The surface covered by the binder ran from a short helix into a long loop and the segment beyond it, mixing hydrophobic side chains with exposed backbone. It belonged to a pyridoxamine 5'-phosphate oxidase family protein from Halobacteria.

Target sequence: MRELSSDEIDEVLTRNGIGILGLTSDGQPYTIPMSFGYDGERMAFPMQWGTGYEGRKERYAEANANASFAVYEQDPDRPQHWRSIVMLGELYEVEDEHEDRAFASLAANAEFAPDLGVWGVPFDEVELRLFGLAVDECTGREFSPRP

Starting 72-residue minibinder: MTEEEVIELVEDTDYSGLPEEEDREEFKRQAIAFILNNPDIRNNEPKSKAILRMMFQNFRDRVRERKAEEAQ

Structure prediction before any mutation:
């Protein structure tokens, strides 16, 4: 097991568009696959909001901004190597002046899993709100079958 | 964005995931109409691109599901 450099962490985050978001409310942990964008500096997470939609992740994020985010991949250049990124921090809603850059990062690398976007309402009734993560701790690791 | 710019944006999408021309034309029609009818999206090009990516991936996946069901 090897620790990733900051450049390697940037590569993993840029190459991937979905990870696992960890949330809590009243001591209850909750984890969910989450599409994301990364522009080399900031994370962007699309959250659903709107009339007729009540998301568990949105309720948890409102209750407690503390969150974790993880990305796990097989290294595309070395298939026997697996890499993980784990971040701890606080969720925040993206301010208007940063929205264009956040949307651009989603447009560039976000991956929307098939059933993650199956909402109970028509797409045109869903308001997307953008969240970022104020990262307190970030750890990158590489795993190999050959010790 | 003008109507022409919206059409160009939708046309510039990578359609390799939709091999049938009929499916490509239907997606383009839906995407162009959606963006033109939603000023908050139309007037924000980065947002239009993010929404278009989501719309395409969802449409592509629905087409794949339909074809998988037909093959059974």
């Amino acid at each position: 097991m090897r620790e990733l450099s900051s450049d390697e962490i940037d590569e993993v985050l840029t190459r991937n568009g979905i990870g696992i978001l960890g949330l809590t409310s009243d001591g209850q942990p909750y984890t969910i696959p989450m599409s994301f964008g990364y522009d080399g500096e900031r994370m962007a997470f699309p959250m659903q909001w709107g009339t007729g939609y009540e998301g568990r992740k949105e309720r948890y994020a409102e209750a407690n901004a503390n969150a974790s985010f993880a990305v796990y991949e097989q290294d595309p250049d070395r298939p026997q190597h697996w890499r993980s990124i784990v971040m701890l921090g606080e969720l925040y809603e993206v301010e208007d002046e940063h929205e264009d850059r956040a949307f651009a990062s989603l447009a560039a690398n976000a991956e929307f899993a098939p059933d993650l976007g199956v909402w109970g309402v028509p797409f045109d009734e869903v308001e997307l709100r953008l969240f970022g993560l104020a990262v307190d701790e970030c750890t990158g690791r590489e795993f190999s079958p050959r010790p | 964005m003008t109507e022409e710019e919206v059409i160009e944006l939708v046309e510039d999408t990578d359609y390799s995931g939709l091999p049938e021309e009929e499916d490509r034309e239907e997606f383009k029609r839906q995407a162009i109409a959606f963006i033109l009818n939603n000023p908050d999206i139309r007037n924000n090009e980065p947002k239009s691109k993010a929404i278009l990516r989501m719309m395409f991936q969802n449409f592509r996946d629905r087409v794949r599901e339909r074809k998988a069901e037909e093959a059974q």

All structures and outcomes here come from computed predictions of the interface, not from measurements.

At the start, the binder leaned mostly on its fourth helix. Its Pro46, Lys47 and Ala50 lay along the target helix bearing Asp100, Phe103 and Ala107. Binder Arg53 and Gln57 hydrogen-bonded to the target backbone, while Met54 and Asp61 met target Phe112 and Pro114, respectively. Binder Ile51, together with Phe34 from the second helix, touched target Phe123. Each step applied a few swaps to the best binder so far, called the parent.

Step 1 paired N44F with M54N, and the predicted effect was strongly negative. Binder Asn44, in a loop, had only grazed target Asp100, whereas Met54 had rested against target Phe112. The variant could not be placed reliably. A short, polar asparagine is plausibly a poor partner for that ring, though either swap could have been responsible.

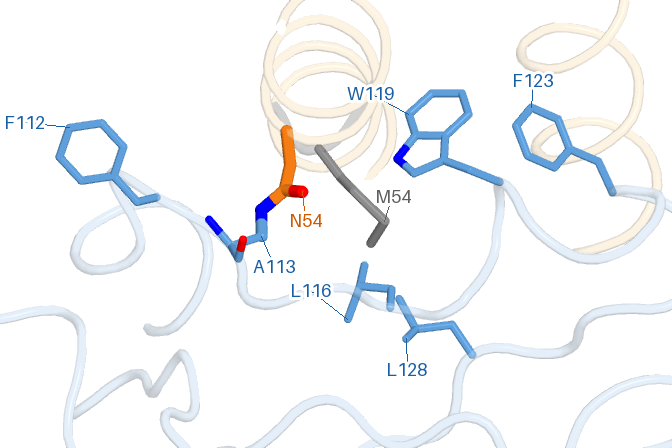
M54N is shown near target Phe112, Leu116 and Leu128, with the old side chain gray, the new one orange and target residues blue. These views use one predicted model apiece and draw its polar contacts as dashes; a bond that most other predictions lack is treated as absent in the text.

Step 2, F34T with P46F, had a large negative predicted effect. The parent had used Phe34 against target Phe123 and Pro46 against target Asp100, and no dependable arrangement emerged without them. Threonine offers far less hydrophobic surface, and proline often suits the start of a helix, so both losses may have mattered.

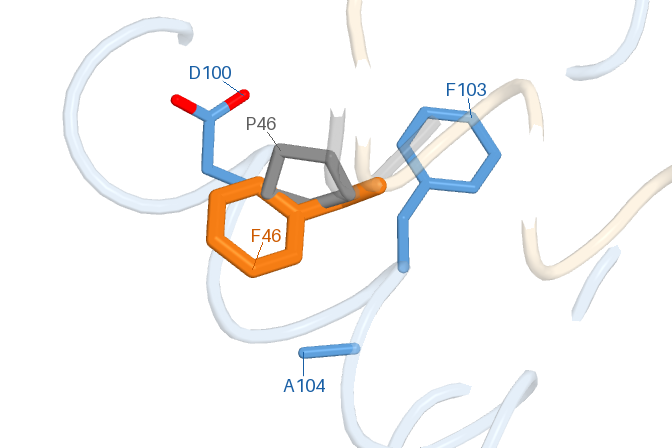
P46F is shown beside target Asp100, Phe103 and Ala104.

Step 3 combined K47W, R53K and N58T, with a sharply negative predicted effect. Binder Lys47 had lain against target Phe103, Arg53 had bonded to the backbone of target Ala107 and Ala110, and Asn58 had brushed target Pro114. The variant's position was uncertain. Lysine cannot reproduce arginine's broad array of hydrogen-bond donors, which is one possible cause.

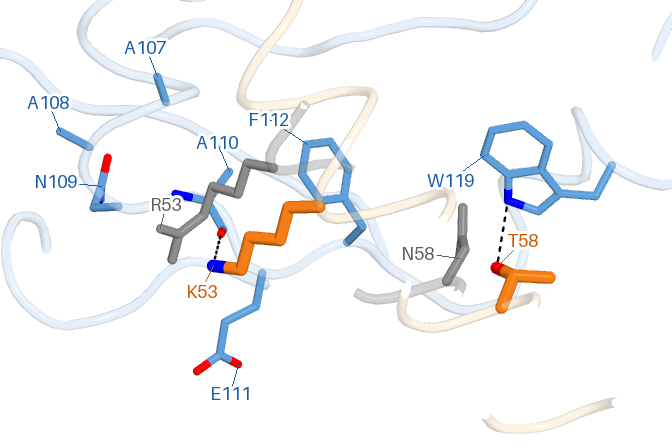
R53K and N58T appear with target Ala107 through Phe112 and Trp119.

Step 4 introduced Q30H, I41L and R62M. The predicted effect was strongly positive, and this design became the parent. None of the old residues had held a steady contact, but His30 on the second helix and Met62 on the fourth both settled against target Trp119. A flat ring and a flexible nonpolar chain suit an indole, so covering it probably helped. Leu41, on the third helix, made no lasting contact. Elsewhere, binder Asn38 gained target Phe123, and Met55 gained target Val118.

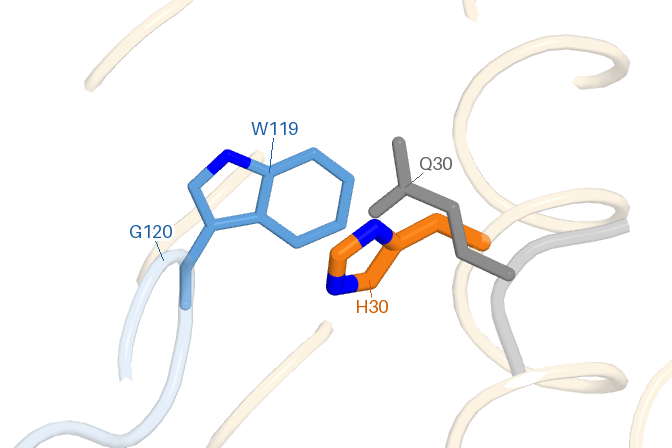
Q30H is drawn with target Trp119 and Gly120.

For step 5, K47D, I51V and Q57E, the predicted effect was heavily negative. Binder Lys47 had covered target Phe103, Ile51 had skimmed target Val118 and Leu128, and Gln57 had bonded to the backbone of target Ala110 and Phe112. No trustworthy complex resulted. Aspartate lacks lysine's long hydrocarbon stem, and glutamate lacks glutamine's hydrogen-bond donor, so either might have spoiled the fit.

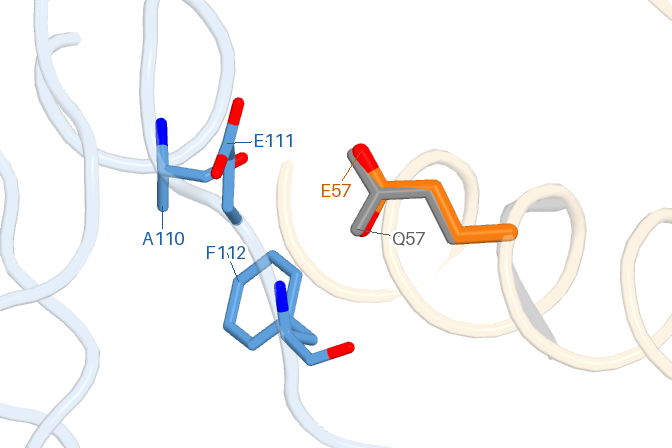
Q57E is shown near target Ala110, Glu111 and Phe112, with the variant laid onto the parent's pose.

Step 6 made N58E and F59Y, which had a positive predicted effect and were carried forward. Like the asparagine before it, binder Glu58 lay against target Gly117 and Trp119 and bonded to the backbone of Val118 and Trp119. Binder Tyr59 kept the contact with that tryptophan, and Phe34 picked up target Val118. A carboxylate may accept bonds from the loop's backbone NH groups more strongly, but such similar contacts left the gain largely unexplained.

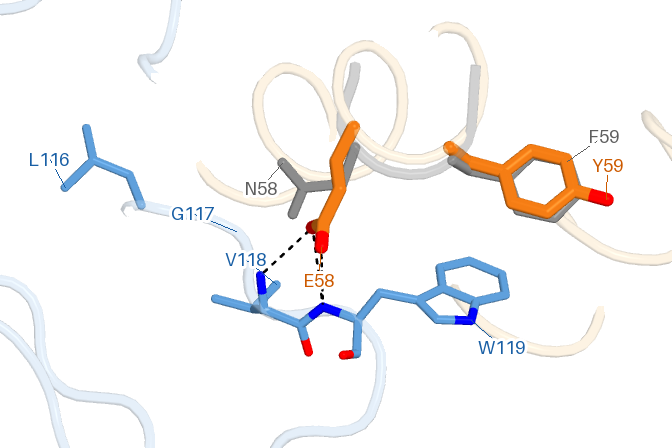
N58E and F59Y appear beside target Leu116 through Trp119.

Step 7 brought H30F, M55R and E58D, and a strongly negative predicted effect followed. All three parent residues had touched target Trp119, with Met55 also meeting target Val118. The variant had no well-defined placement. Putting a charge on this nonpolar patch could have been costly, as could shortening the acid that reached the loop backbone.

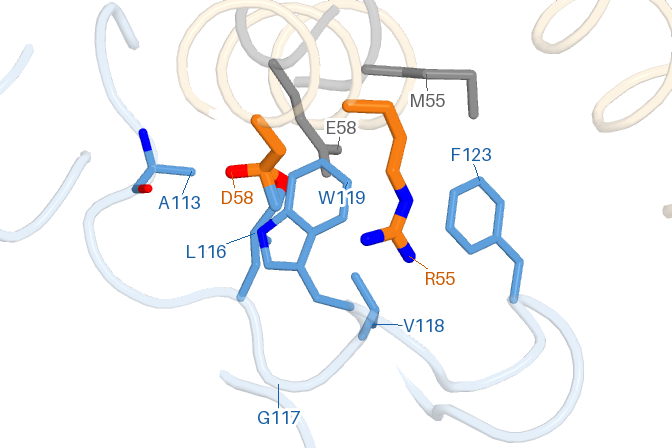
E58D and M55R are shown with target Gly117, Val118, Trp119 and Phe123.

In step 8, F34Y, Q57N and E58R together had a large negative predicted effect. Binder Tyr34 formed new hydrogen bonds to the backbone of target Val121 and Phe123. However, the shorter Asn57 lost its bonds to target Ala110 and Phe112, and Arg58, a donor replacing an acceptor, lost those to target Val118 and Trp119. These losses probably outweighed any gains, including a new bond from binder Asn44 to target Asp100.

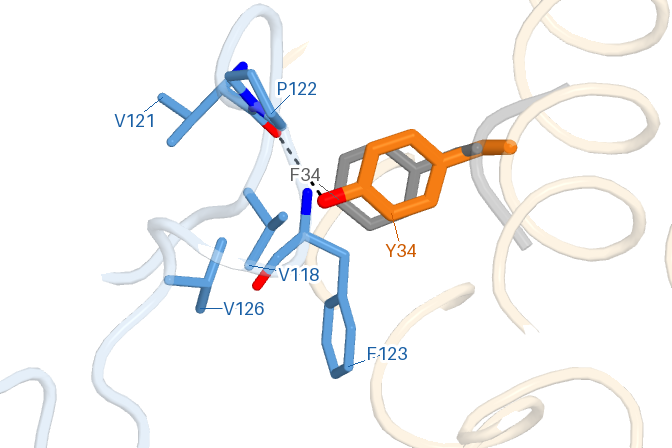
F34Y is drawn among target Val118, Val121, Phe123 and Val126.

Step 9 tried A33E, R53N and M54V, and the predicted effect was negative. Binder position 33 stayed off the interface. Arg53 had bonded to the backbone of target Ala107, Ala108 and Ala110, but Asn53 reached only the first. Binder Val54 kept target Phe112 and Leu116 while trading target Trp49 for Val118. Shorter reach seemed a likely cost, and binder Gln57 also lost its bond to target Ala110.

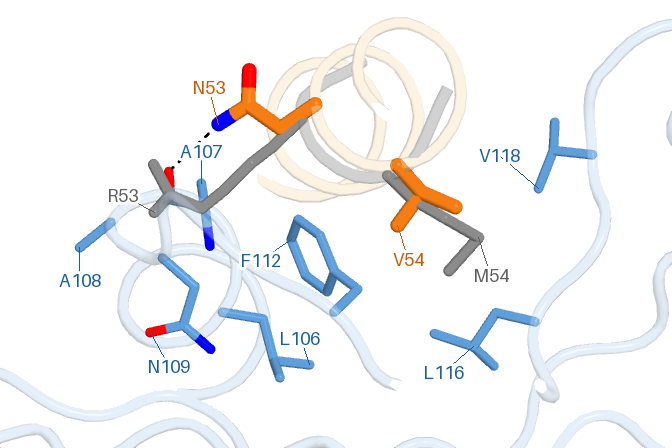
R53N and M54V appear with target Ala107, Phe112, Leu116 and Val118.

With H30V and E58D in step 10, the predicted effect was strongly negative. Yet binder Val30 still touched target Trp119, and Asp58 kept the bonds to the target loop. Binder Phe34 lost target Val118, but the contacts did not explain so large a drop. The smaller side chains may have met the same partners with poorer geometry.

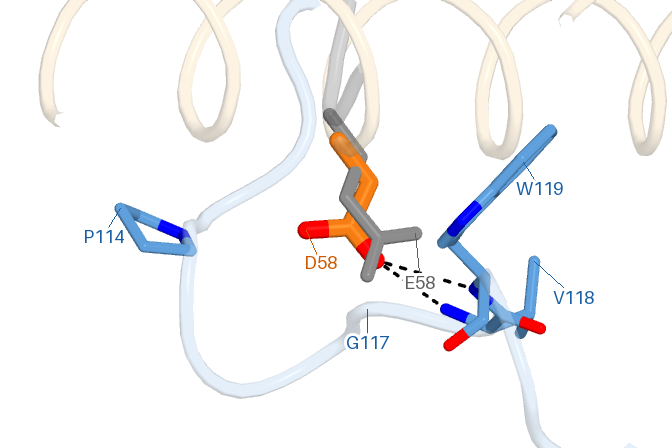
E58D is shown with target Pro114, Gly117, Val118 and Trp119.

Step 11 joined F34Y, N37E and K49A, whose positive predicted effect made this the new parent. Binder Tyr34 gave up target Val118 and Val126 but stayed against Phe123 and bonded to the backbone of Val121 and Phe123. Binder Ile51 also gained that phenylalanine. Glu37 had no stable contact and Ala49 only grazed target Ala107, so the tyrosine hydroxyl was the likeliest contributor, although it was never tested alone. The same swap had been part of step 8, a reminder that a losing combination need not condemn each member.

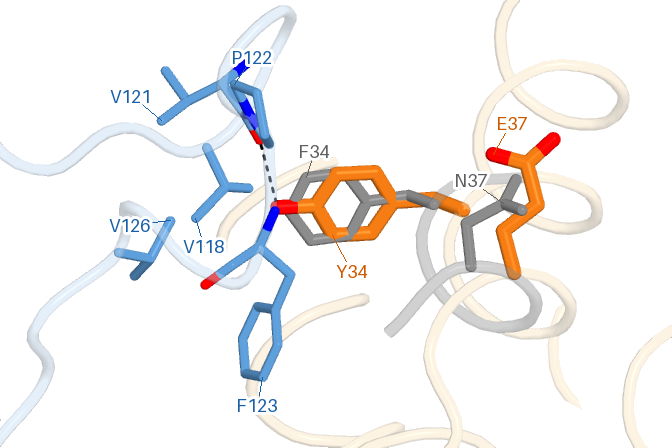
F34Y and N37E appear near target Val121, Pro122 and Phe123.

Step 12, F27Y with M62E, was negative in its predicted effect. On the binder's second helix, Tyr27 lay against target Trp119 as Phe27 had, but Glu62 scarcely reached the ring that Met62 had covered. Exchanging a nonpolar partner for a charged one probably cost more than binder Tyr34 recovered by touching target Val118.

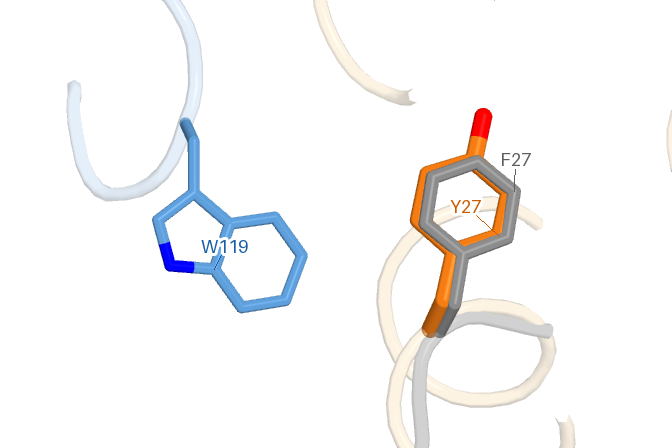
F27Y is drawn beside target Trp119.

Step 13 made K47R, Q57D and Y59F, for a negative predicted effect. Binder Arg47 kept target Phe103 and added a salt bridge to Glu99, while Phe59 stayed on target Trp119. Asp57 retained the backbone bond to target Phe112 but lost the one to Ala110, perhaps for want of an amide donor. Binder Ala50 and Arg53 also slipped from target Ala107 and Asn109, respectively, and the salt bridge apparently did not compensate.

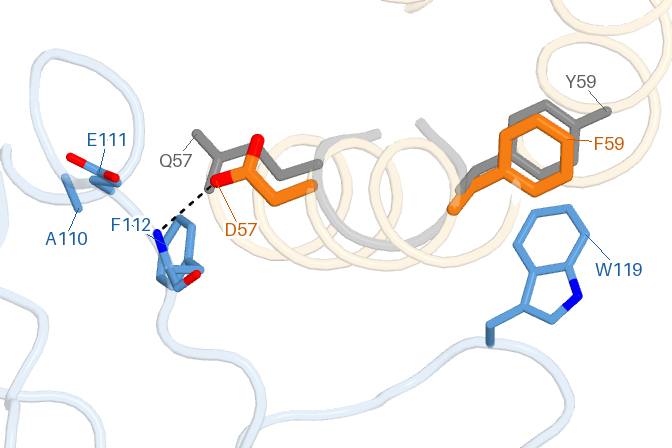
Q57D and Y59F are shown with target Ala110, Phe112 and Trp119.

The swaps in step 14 were F27I, Q57K and E58S, and their predicted effect was sharply negative. Binder Ile27 still met target Trp119. Lys57 touched target Phe112 without making glutamine's backbone bonds, and the short Ser58 bonded to target Val118 but no longer to Trp119. Loosening both ends of the hold on this loop was a plausible cause.

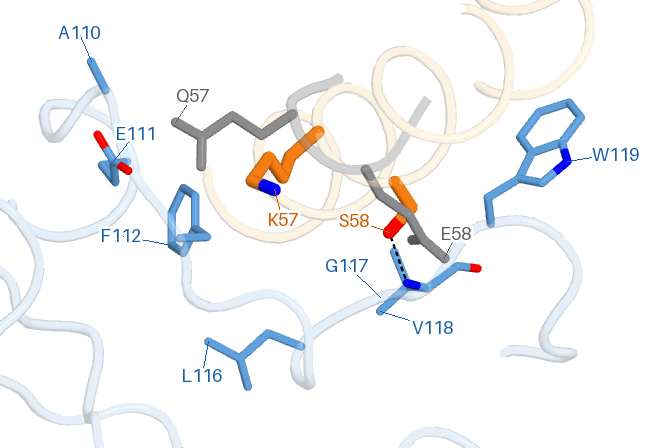
E58S and Q57K appear with target Ala110, Phe112, Val118 and Trp119.

Step 15 combined P46Y, A50V and R53V, giving a large negative predicted effect. The binder shifted: Tyr46 and Val50 left the target helix for the loop around Phe112, and Val53 landed among target Val118, Phe123, Val126 and Leu128. Valine's side chain cannot replace arginine's bonds to target Ala107 and Ala110, which may have helped keep the binder in register.

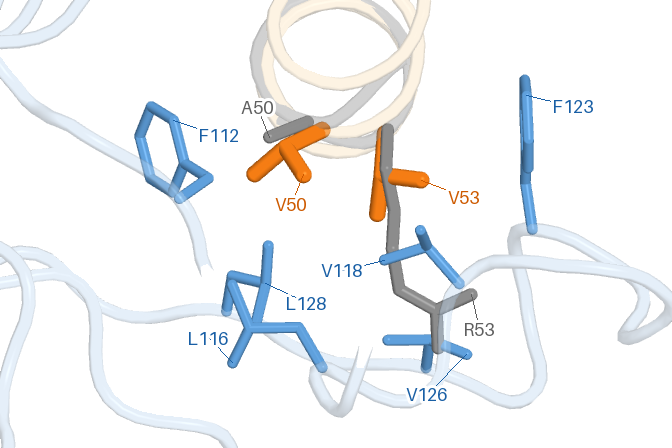
R53V and A50V are shown near target Phe112, Val118 and Phe123, with the old binder laid onto the new pose.

For R53E, M54S and E58L in step 16, the predicted effect was heavily negative. Binder Arg53 and Glu58 had bonded to separate stretches of target backbone, with Met54 between them on target Phe112 and Leu128. No convincing placement survived. Each swap inverted a property that probably mattered: donor to acceptor, nonpolar to polar, and acceptor to hydrocarbon.

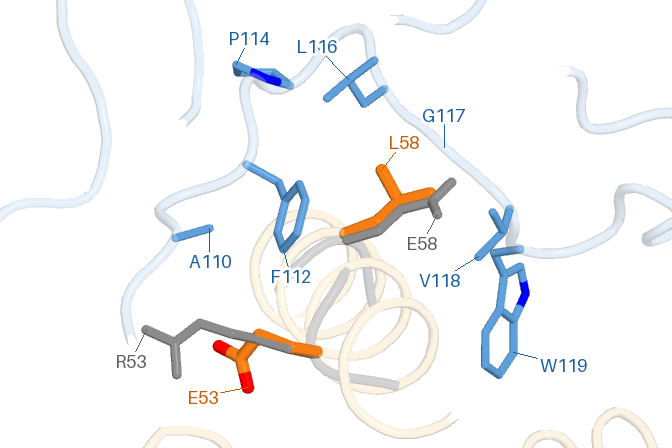
E58L and R53E appear near target Ala110, Phe112 and Trp119, with the variant laid onto the parent's pose.

Step 17 tested P46Y, A50V and M55V, and the predicted effect proved strongly negative. Binder Tyr46 met target Phe103 and Ala104, Val50 added target Leu106 and Phe112, and Val55 kept target Val118 and Trp119. Meanwhile, binder Phe27 lost target Trp119, Arg53 lost target Asn109, and Gln57 lost its bond to target Ala110. Extra bulk at one end of the helix may have disturbed the fit farther along.

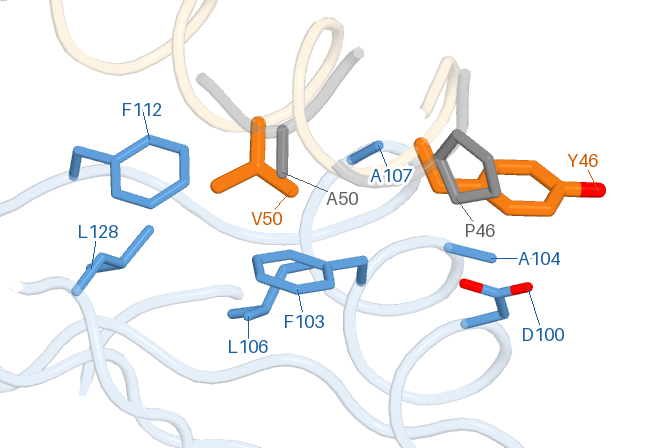
A50V and P46Y are drawn with target Phe103, Ala104, Leu106 and Ala107.

Step 18 paired M55K with Y59R, and the predicted effect was negative by a wide margin. Both parent residues had lain against target Trp119. The binder moved, leaving Lys55 on target Phe103 and Arg59 without a steady partner. Binder Phe27 and His30 also left the tryptophan, and Tyr34 lost its bond to target Val121. Two positive charges probably disrupted the nonpolar cluster around the indole.

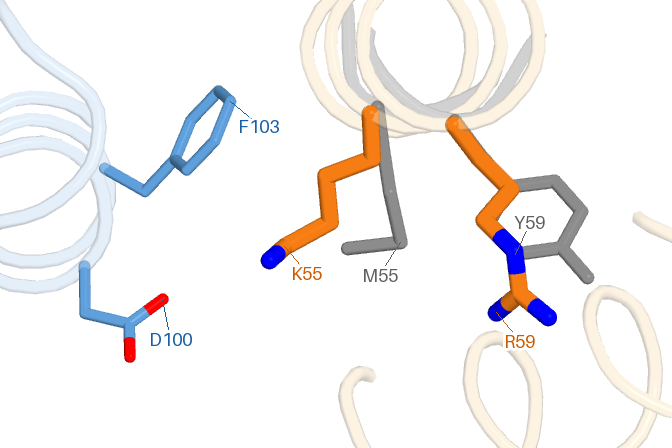
M55K and Y59R appear with target Asp100 and Phe103, with the old binder laid onto the new pose.

The best design was the one from step 11, carrying Q30H, F34Y, N37E, I41L, K49A, N58E, F59Y and R62M. Its interface was confidently modelled, and the predicted effect relative to the start was strongly positive.

Final sequence: MTEEEVIELVEDTDYSGLPEEEDREEFKRHAIAYILENPDLRNNEPKSAAILRMMFQEYRDMVRERKAEEAQ

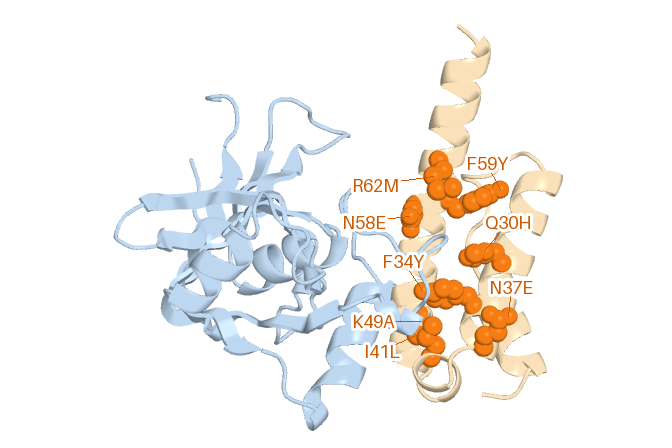
The whole final complex is shown with the target pale blue, the binder pale orange and side chains that differ from the start as orange spheres.

Because swaps always came in groups, preferences at single positions remained inferences. The predictions favored surrounding target Trp119 with rings and methionines, at binder Phe27, His30, Met55, Tyr59 and Met62. They also favored a long nonpolar Met54 against target Phe112 and Leu128, and binder Tyr34, Asn38, Leu41 and Ile51 around target Phe123. Along the target helix, they preferred the binder's compact Pro46 and Ala50, with Lys47 on target Phe103.

The favored polar contacts went to the target's backbone: a long donor at binder Arg53, a full-length amide at Gln57, an acceptor at Glu58 and a hydroxyl-bearing ring at Tyr34. The predictions argued against shortening binder positions 53, 54, 57 or 58, adding bulk at 46 and 50, and placing charges at 55, 59 or 62, where the binder faced the target's tryptophan.